# A nanobody against an archaeal exosome protein

A loop glutamate is the landmark of this site on the target, an exosome protein from Archaea. The starting nanobody holds it with its CDR2 loop, while CDR3 lies along a neighbouring helix amid charged side chains.

Target sequence: MVQVVSARISAIVHATENPEKVIYAMRQACPQELFQSKPERRGLRGHYGNEISTVTLSLRGRPAGLFFSHLARILPSGDRETLLNDLDTRLDEEGRLHLRLGKEQCFRGALRLKDQDPIKILVSFRKSSDPGLRLAEDIRQFLDIPLDHNGSPSDAKVR

Starting binder: ELQLVESGGGLVQAGGSLTVSCAASGRTSDITRMAWSRQAPGKERELVAGITRKRRTFYADTVKGRFTISRDNAKNTLYLQMNSLKPEDTAMYYCAASSESGGLRLGPGWYWGQGTQVTVSG

All structures and effects described here are computer predictions, and none has been confirmed by experiment. Residues are numbered sequentially along each chain, not by an antibody scheme. Each variant is made from, and compared with, the best design so far, called the incumbent.

## CDR3 and the adjoining CDR2

Q: The binder's Pro108, in CDR3, rests against the target's Asp115. Does isoleucine in its place reduce affinity?

A: Yes, predicted affinity seems to decrease. No reliable pose emerges, but proline's rigid ring may help shape the loop.

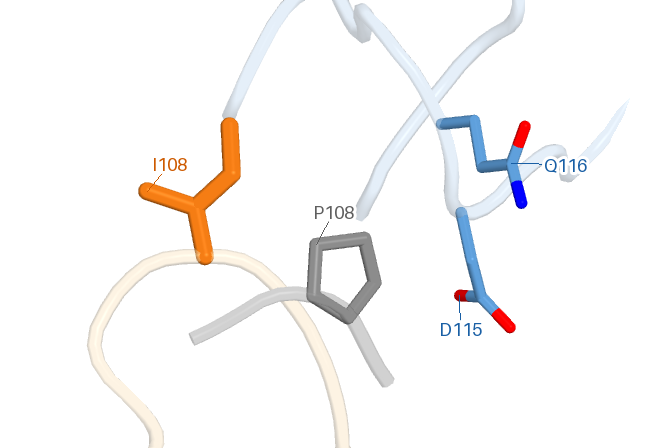
Isoleucine in place of Pro108 near target Asp115 and Gln116, with the old side chain gray, the new one orange and target residues blue. Dashes in these pictures mark polar contacts in a single prediction; the description keeps to bonds found in a majority of the models.

Q: The binder's Arg105 forms salt bridges with target Asp86 and Asp115, bonds backbone to backbone with Thr89, and lies against Thr89 and Arg90. How does serine in its place alter the interaction?

A: The predicted interaction is diminished, and the binder's placement is uncertain. Serine is probably too short to reach either aspartate.

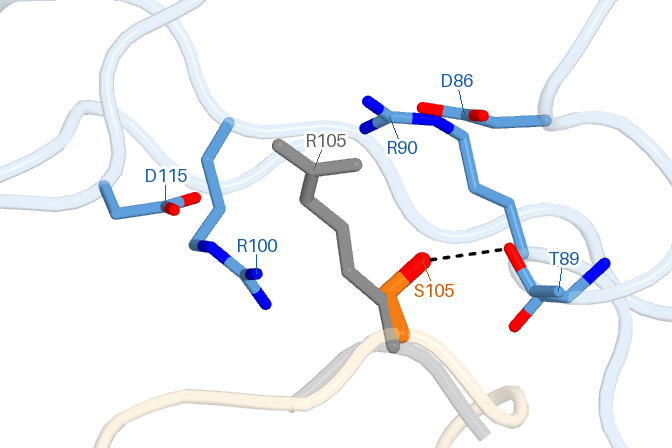
Serine in place of Arg105, with target Asp86, Thr89, Arg90 and Asp115.

Q: The binder's Arg56 hydrogen-bonds to the backbone of target Leu91, and its Leu104 backbone pairs with that of target Thr89. Does histidine in place of Arg56, with serine in place of Leu104, hurt binding?

A: Yes, it hurts predicted binding. The contacts are unresolved, and neither replacement can be blamed alone.

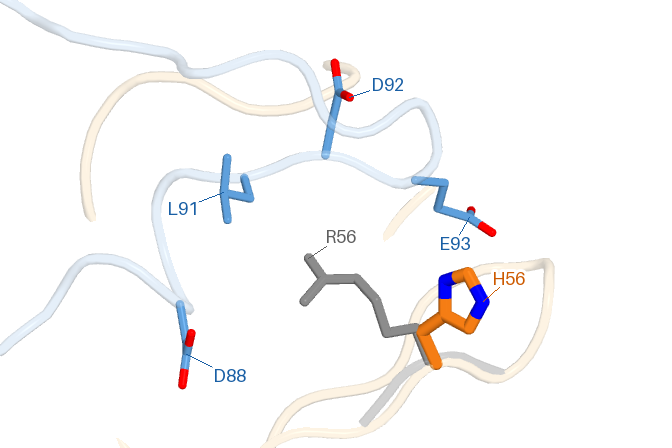
Histidine in place of Arg56, laid onto the earlier design's pose, near target Leu91, Asp92 and Glu93.

Q: The binder's Gly103 grazes the target from Thr89 to Asp92, and at His98. Suppose threonine takes its place: is that an upgrade for binding?

A: No, a predicted downgrade, with no dependable pose. A branched side chain may fit this close approach poorly.

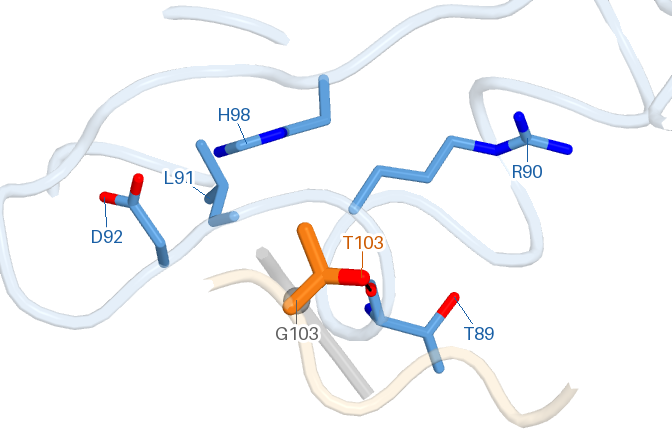
Threonine in place of Gly103, with target Thr89 to Asp92 and His98.

Q: The binder's Ser101 hydrogen-bonds to target Arg96, and its Arg105 bridges target Asp86 and Asp115. If we put tyrosine in place of both Ser101 and Arg105, do we lose affinity?

A: Yes, computed affinity falls. Bulky rings may disrupt these polar contacts, though the structure is uncertain and the two effects cannot be separated.

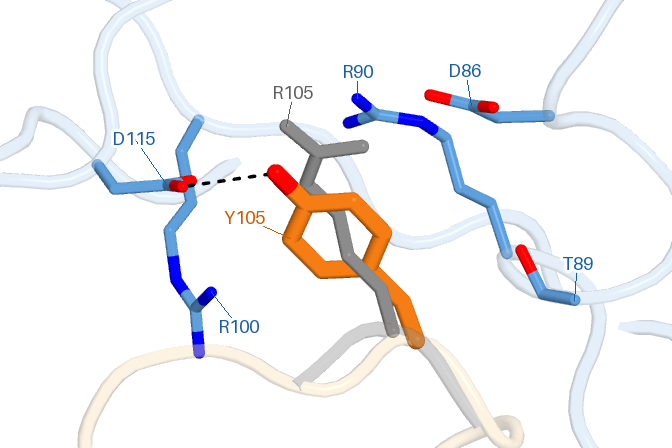
Tyrosine in place of Arg105, with target Asp86, Arg90 and Asp115.

## Around the target's acidic residues

Q: The binder's Arg56 reaches from CDR2 to the backbone of target Leu91. Does leucine in its place reduce affinity?

A: No, predicted affinity seems to increase, and this variant becomes the incumbent. Leu56 gives up the hydrogen bond and settles against target Glu93, perhaps covering the nonpolar stem of that side chain.

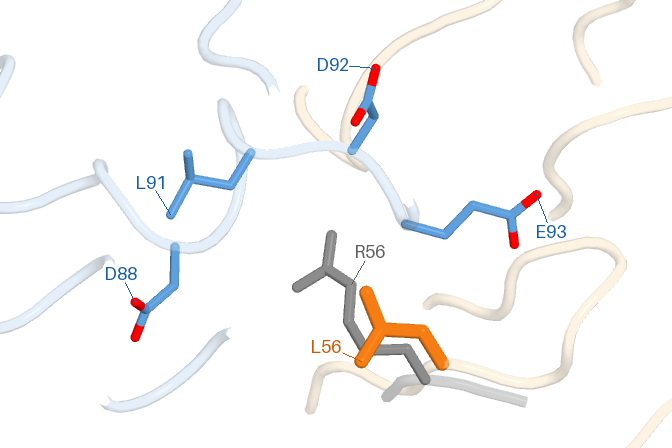
Leucine in place of Arg56, with target Leu91, Asp92 and Glu93.

Q: The binder's Arg105 pairs with target Asp86 and Asp115 but sits close to the target's positive Arg90. How does histidine in place of Arg105 alter the interaction?

A: It leaves the predicted interaction about the same, so the incumbent stays. His105 keeps the backbone bond and packing, and hydrogen-bonds to Asp115. Less repulsion from Arg90 may offset the lost salt bridges.

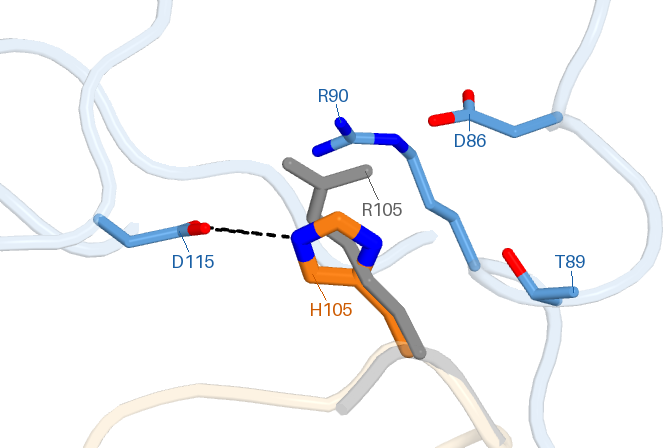
Histidine in place of Arg105, with target Asp86, Thr89, Arg90 and Asp115.

Q: Does phenylalanine in place of the same salt-bridging Arg105 hurt binding?

A: Yes, it hurts predicted binding badly, leaving no trustworthy pose. The contrast with histidine suggests that a ring here needs a polar group suitably placed for target Asp115.

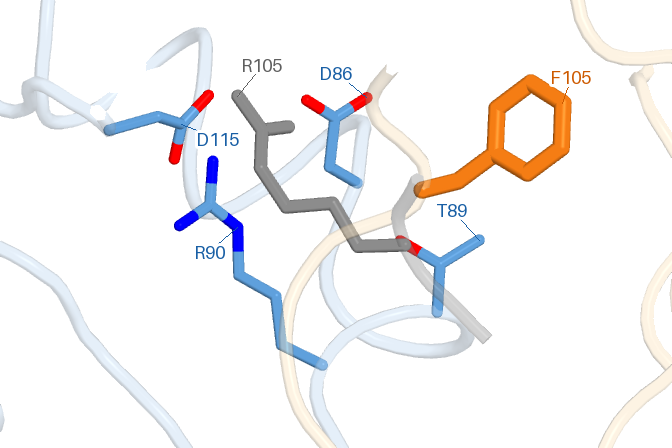
Phenylalanine in place of Arg105, with target Asp86, Arg90 and Asp115.

## CDR1 and the residues facing the target's Asp92

Q: The binder's Arg33, in CDR1, has no lasting contact with the target. Would lysine in its place be an upgrade?

A: No, a predicted downgrade, although the charge is kept. The pose is uncertain, and the contacts do not explain the loss.

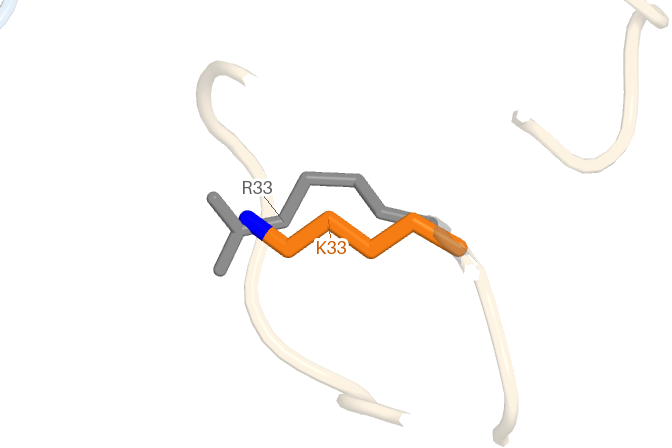
Lysine in place of Arg33, with no target residue close enough to draw.

Q: The binder's Gly102, in CDR3, brushes target Asp92 and His98. If we put asparagine in its place, do we lose affinity?

A: Yes, predicted affinity falls sharply, and no clear pose remains. The loop may need glycine's small size or its unusual backbone angles.

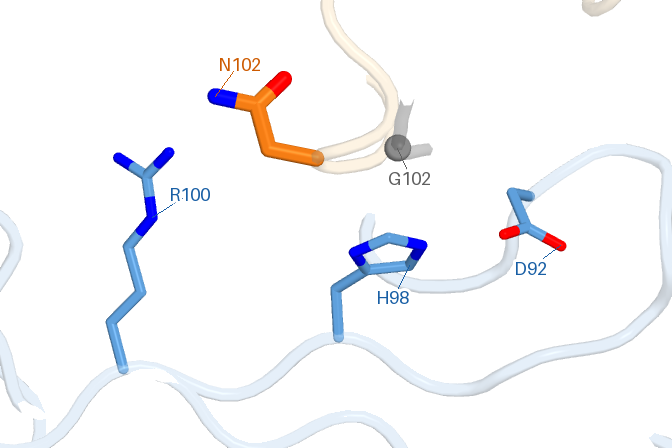
Asparagine in place of Gly102, with target Asp92, His98 and Arg100.

Q: Does arginine in place of Gly102, beside the target's acidic Asp92, reduce affinity?

A: Yes, computed affinity seems to decrease greatly, again without a reliable structure. Any charge attraction apparently fails to make up for losing glycine.

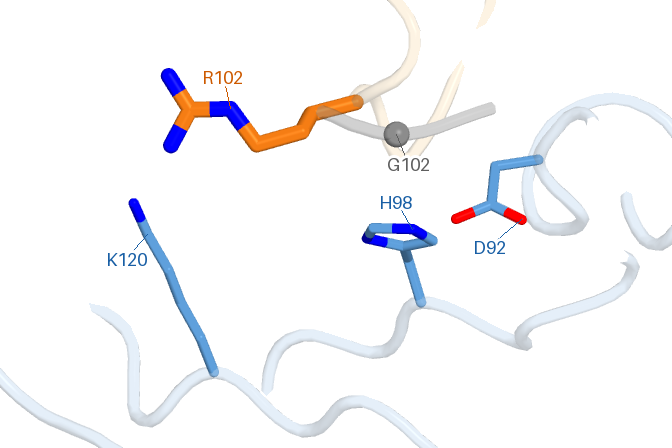
Arginine in place of Gly102, with target Asp92, His98 and Lys120.

Q: The binder's Leu56 leans on target Glu93. How does glutamate in place of Leu56 alter the interaction?

A: The predicted interaction is greatly diminished. The pose is unresolved, but repulsion from target Asp92 and Glu93 is a likely cause.

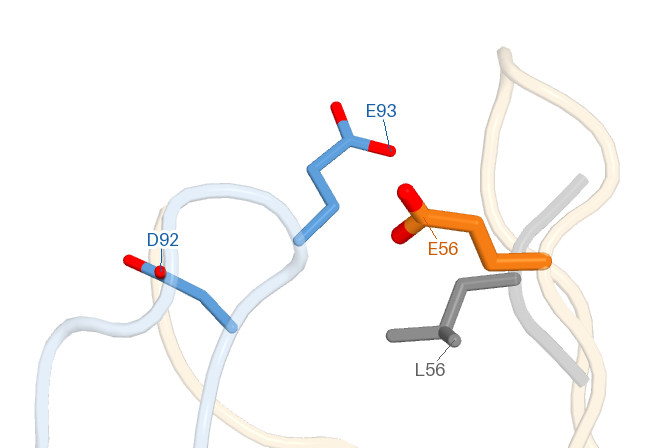
Glutamate in place of Leu56, laid onto the earlier design's pose, near target Asp92 and Glu93.

## The target's strands and helix

Q: The binder's Gly107, in CDR3, makes no consistent contact with the target. Does glutamate in its place hurt binding?

A: No, it helps predicted binding, and the replacement joins Leu56 in the incumbent. Glu107 lies against target Arg100, whose opposite charge probably suits it, although no salt bridge appears.

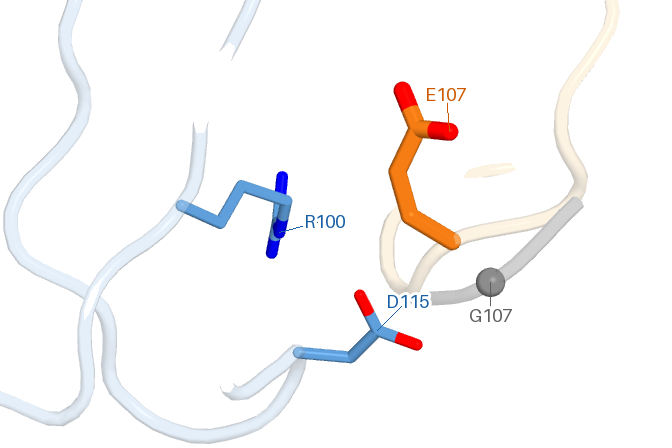
Glutamate in place of Gly107, with target Arg100 and Asp115.

Q: The binder's Gly103 still skims target Thr89 to Asp92 and His98. Suppose proline takes its place: is that an upgrade?

A: No, a predicted downgrade. Pro103 presses on target Arg90, Leu91 and His98, but the binder's Leu104 loses its backbone bond to Thr89, which may outweigh the added packing.

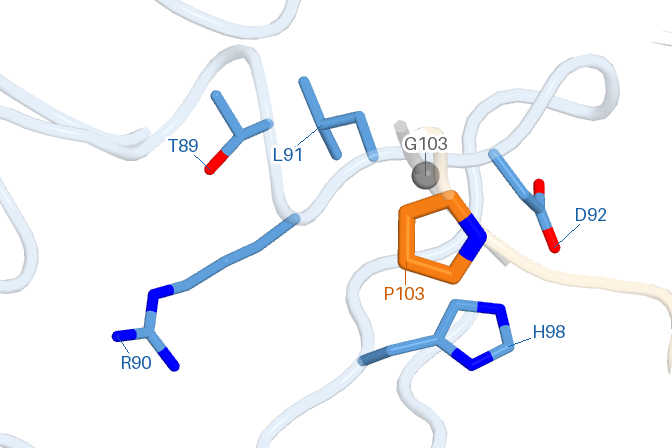
Proline in place of Gly103, with target Thr89, Arg90, Leu91 and His98.

Q: The binder's Phe58, in CDR2, sits against target Thr89. If we put glutamine in place of Phe58, do we lose affinity?

A: No, predicted affinity is roughly kept, and the incumbent stays. Gln58 only grazes target Asp88 and Thr89, so the ring's packing seems to matter little.

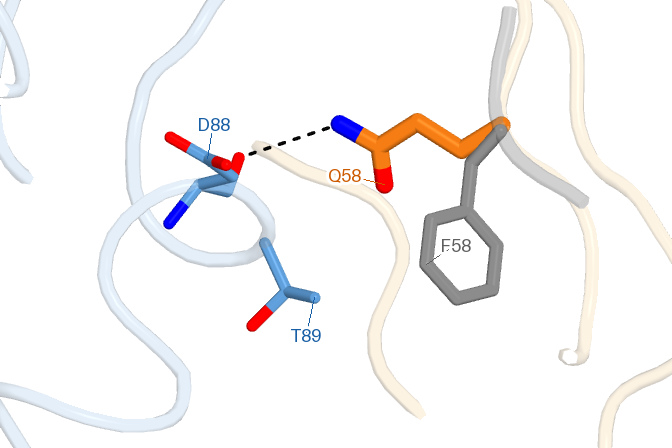
Glutamine in place of Phe58, with target Asp88 and Thr89.

Q: The binder's Gly102 and Gly103 both lightly touch target Asp92 and His98. Does phenylalanine in place of Gly102, with tyrosine in place of Gly103, reduce affinity?

A: Yes, modelled affinity seems to decrease steeply, with no credible pose. The loop probably lacks room for the rings, though their separate effects are unknown.

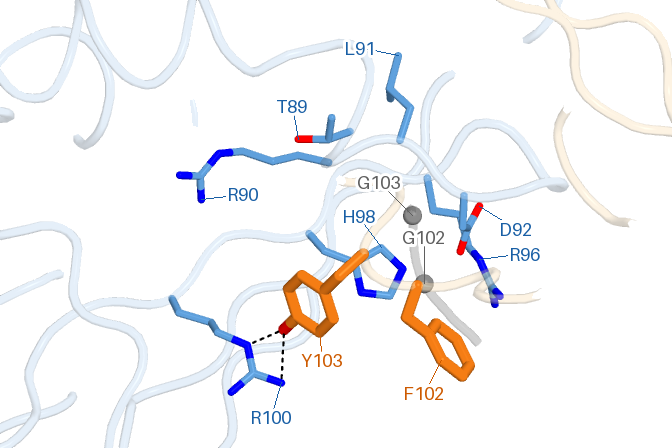
Phenylalanine in place of Gly102 and tyrosine in place of Gly103, with target Thr89 to Asp92, Arg96, His98 and Arg100.

Q: The binder's Arg55 just reaches target Glu93, while its Arg105 bridges target Asp86 and Asp115, close to Arg90. How does proline in place of Arg55, with histidine in place of Arg105, alter the interaction?

A: The predicted interaction is enhanced, and both replacements enter the incumbent. His105 hydrogen-bonds to target Asp115, gains a backbone bond to Thr89, and rests against both and Arg90. Pro55 makes no stable contact, but the binder's Arg53 gains a backbone hydrogen bond to target Glu93, and Leu56 now meets target Asp92. Proline may set the shape of CDR2, but it is never tried alone, and histidine's neutral result comes from an earlier incumbent, so the credit stays with the pair.

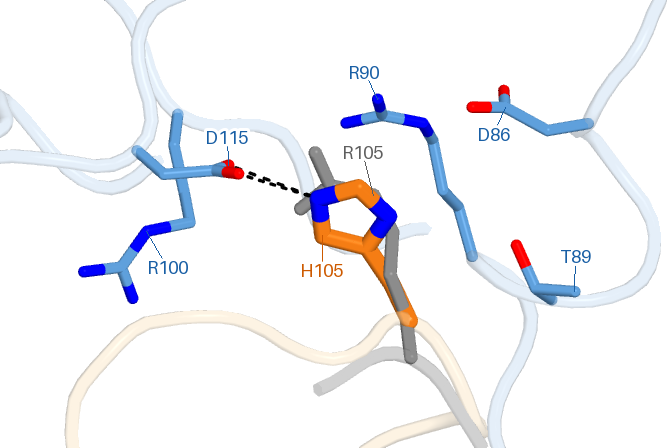
Histidine in place of Arg105, with target Asp86, Thr89, Arg90 and Asp115.

Q: In this incumbent, Gly103 brushes target Thr89, Leu91, Asp92 and His98. Does proline in its place hurt binding?

A: No, predicted binding is essentially unchanged, and glycine stays. Pro103 fits against target Arg90, Leu91, Asp92 and His98, and the binder's Glu107 gains a salt bridge with target Arg100. Leu104 keeps its backbone bond this time, which may be why proline is tolerated.

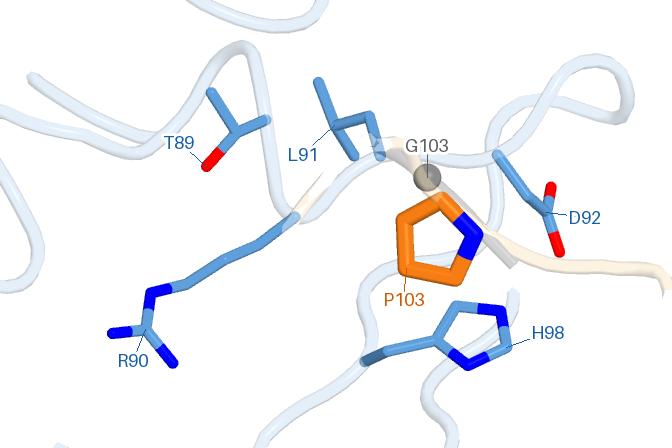
Proline in place of Gly103, with target Thr89 to Asp92 and His98.

## The whole interface

The best design carries Pro55, Leu56, His105 and Glu107. It is predicted to bind far better than the starting nanobody, and its interface is modelled with moderate confidence.

Final binder: ELQLVESGGGLVQAGGSLTVSCAASGRTSDITRMAWSRQAPGKERELVAGITRKPLTFYADTVKGRFTISRDNAKNTLYLQMNSLKPEDTAMYYCAASSESGGLHLEPGWYWGQGTQVTVSG

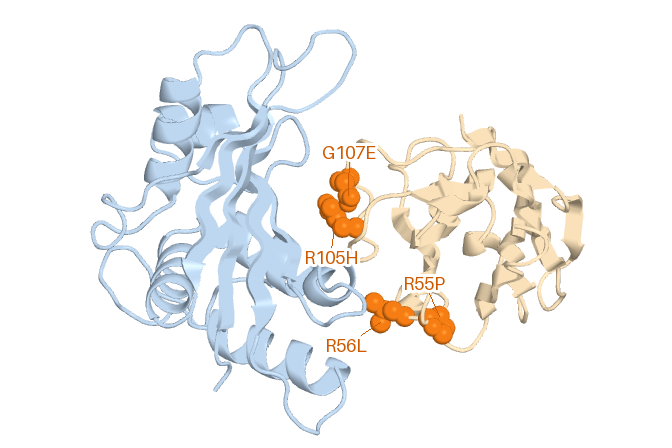
The final complex, with the target pale blue, the binder pale orange and side chains that differ from the start as orange spheres.

The predictions favor a binder that holds the target at Glu93 and Thr89. In CDR2, Thr52 and the backbones of Arg53 and Lys54 hydrogen-bond to target Glu93, while Lys54 forms a salt bridge with target Glu94. Nonpolar leucine suits binder position 56, and proline at 55 is favored in combination with His105.

In CDR3, the backbones of Leu104 and His105 pair with target Thr89. Position 105 does best with a hydrogen-bond donor that reaches target Asp115, such as histidine or arginine. Glutamate at 107 suits target Arg100, and proline at 108 rests on target Asp115 and Gln116.

The predictions also favor keeping the binder's Arg33, Gly102 and Gly103. They argue against an acid at 56, serine or phenylalanine at 105, and extra packing that costs a backbone hydrogen bond.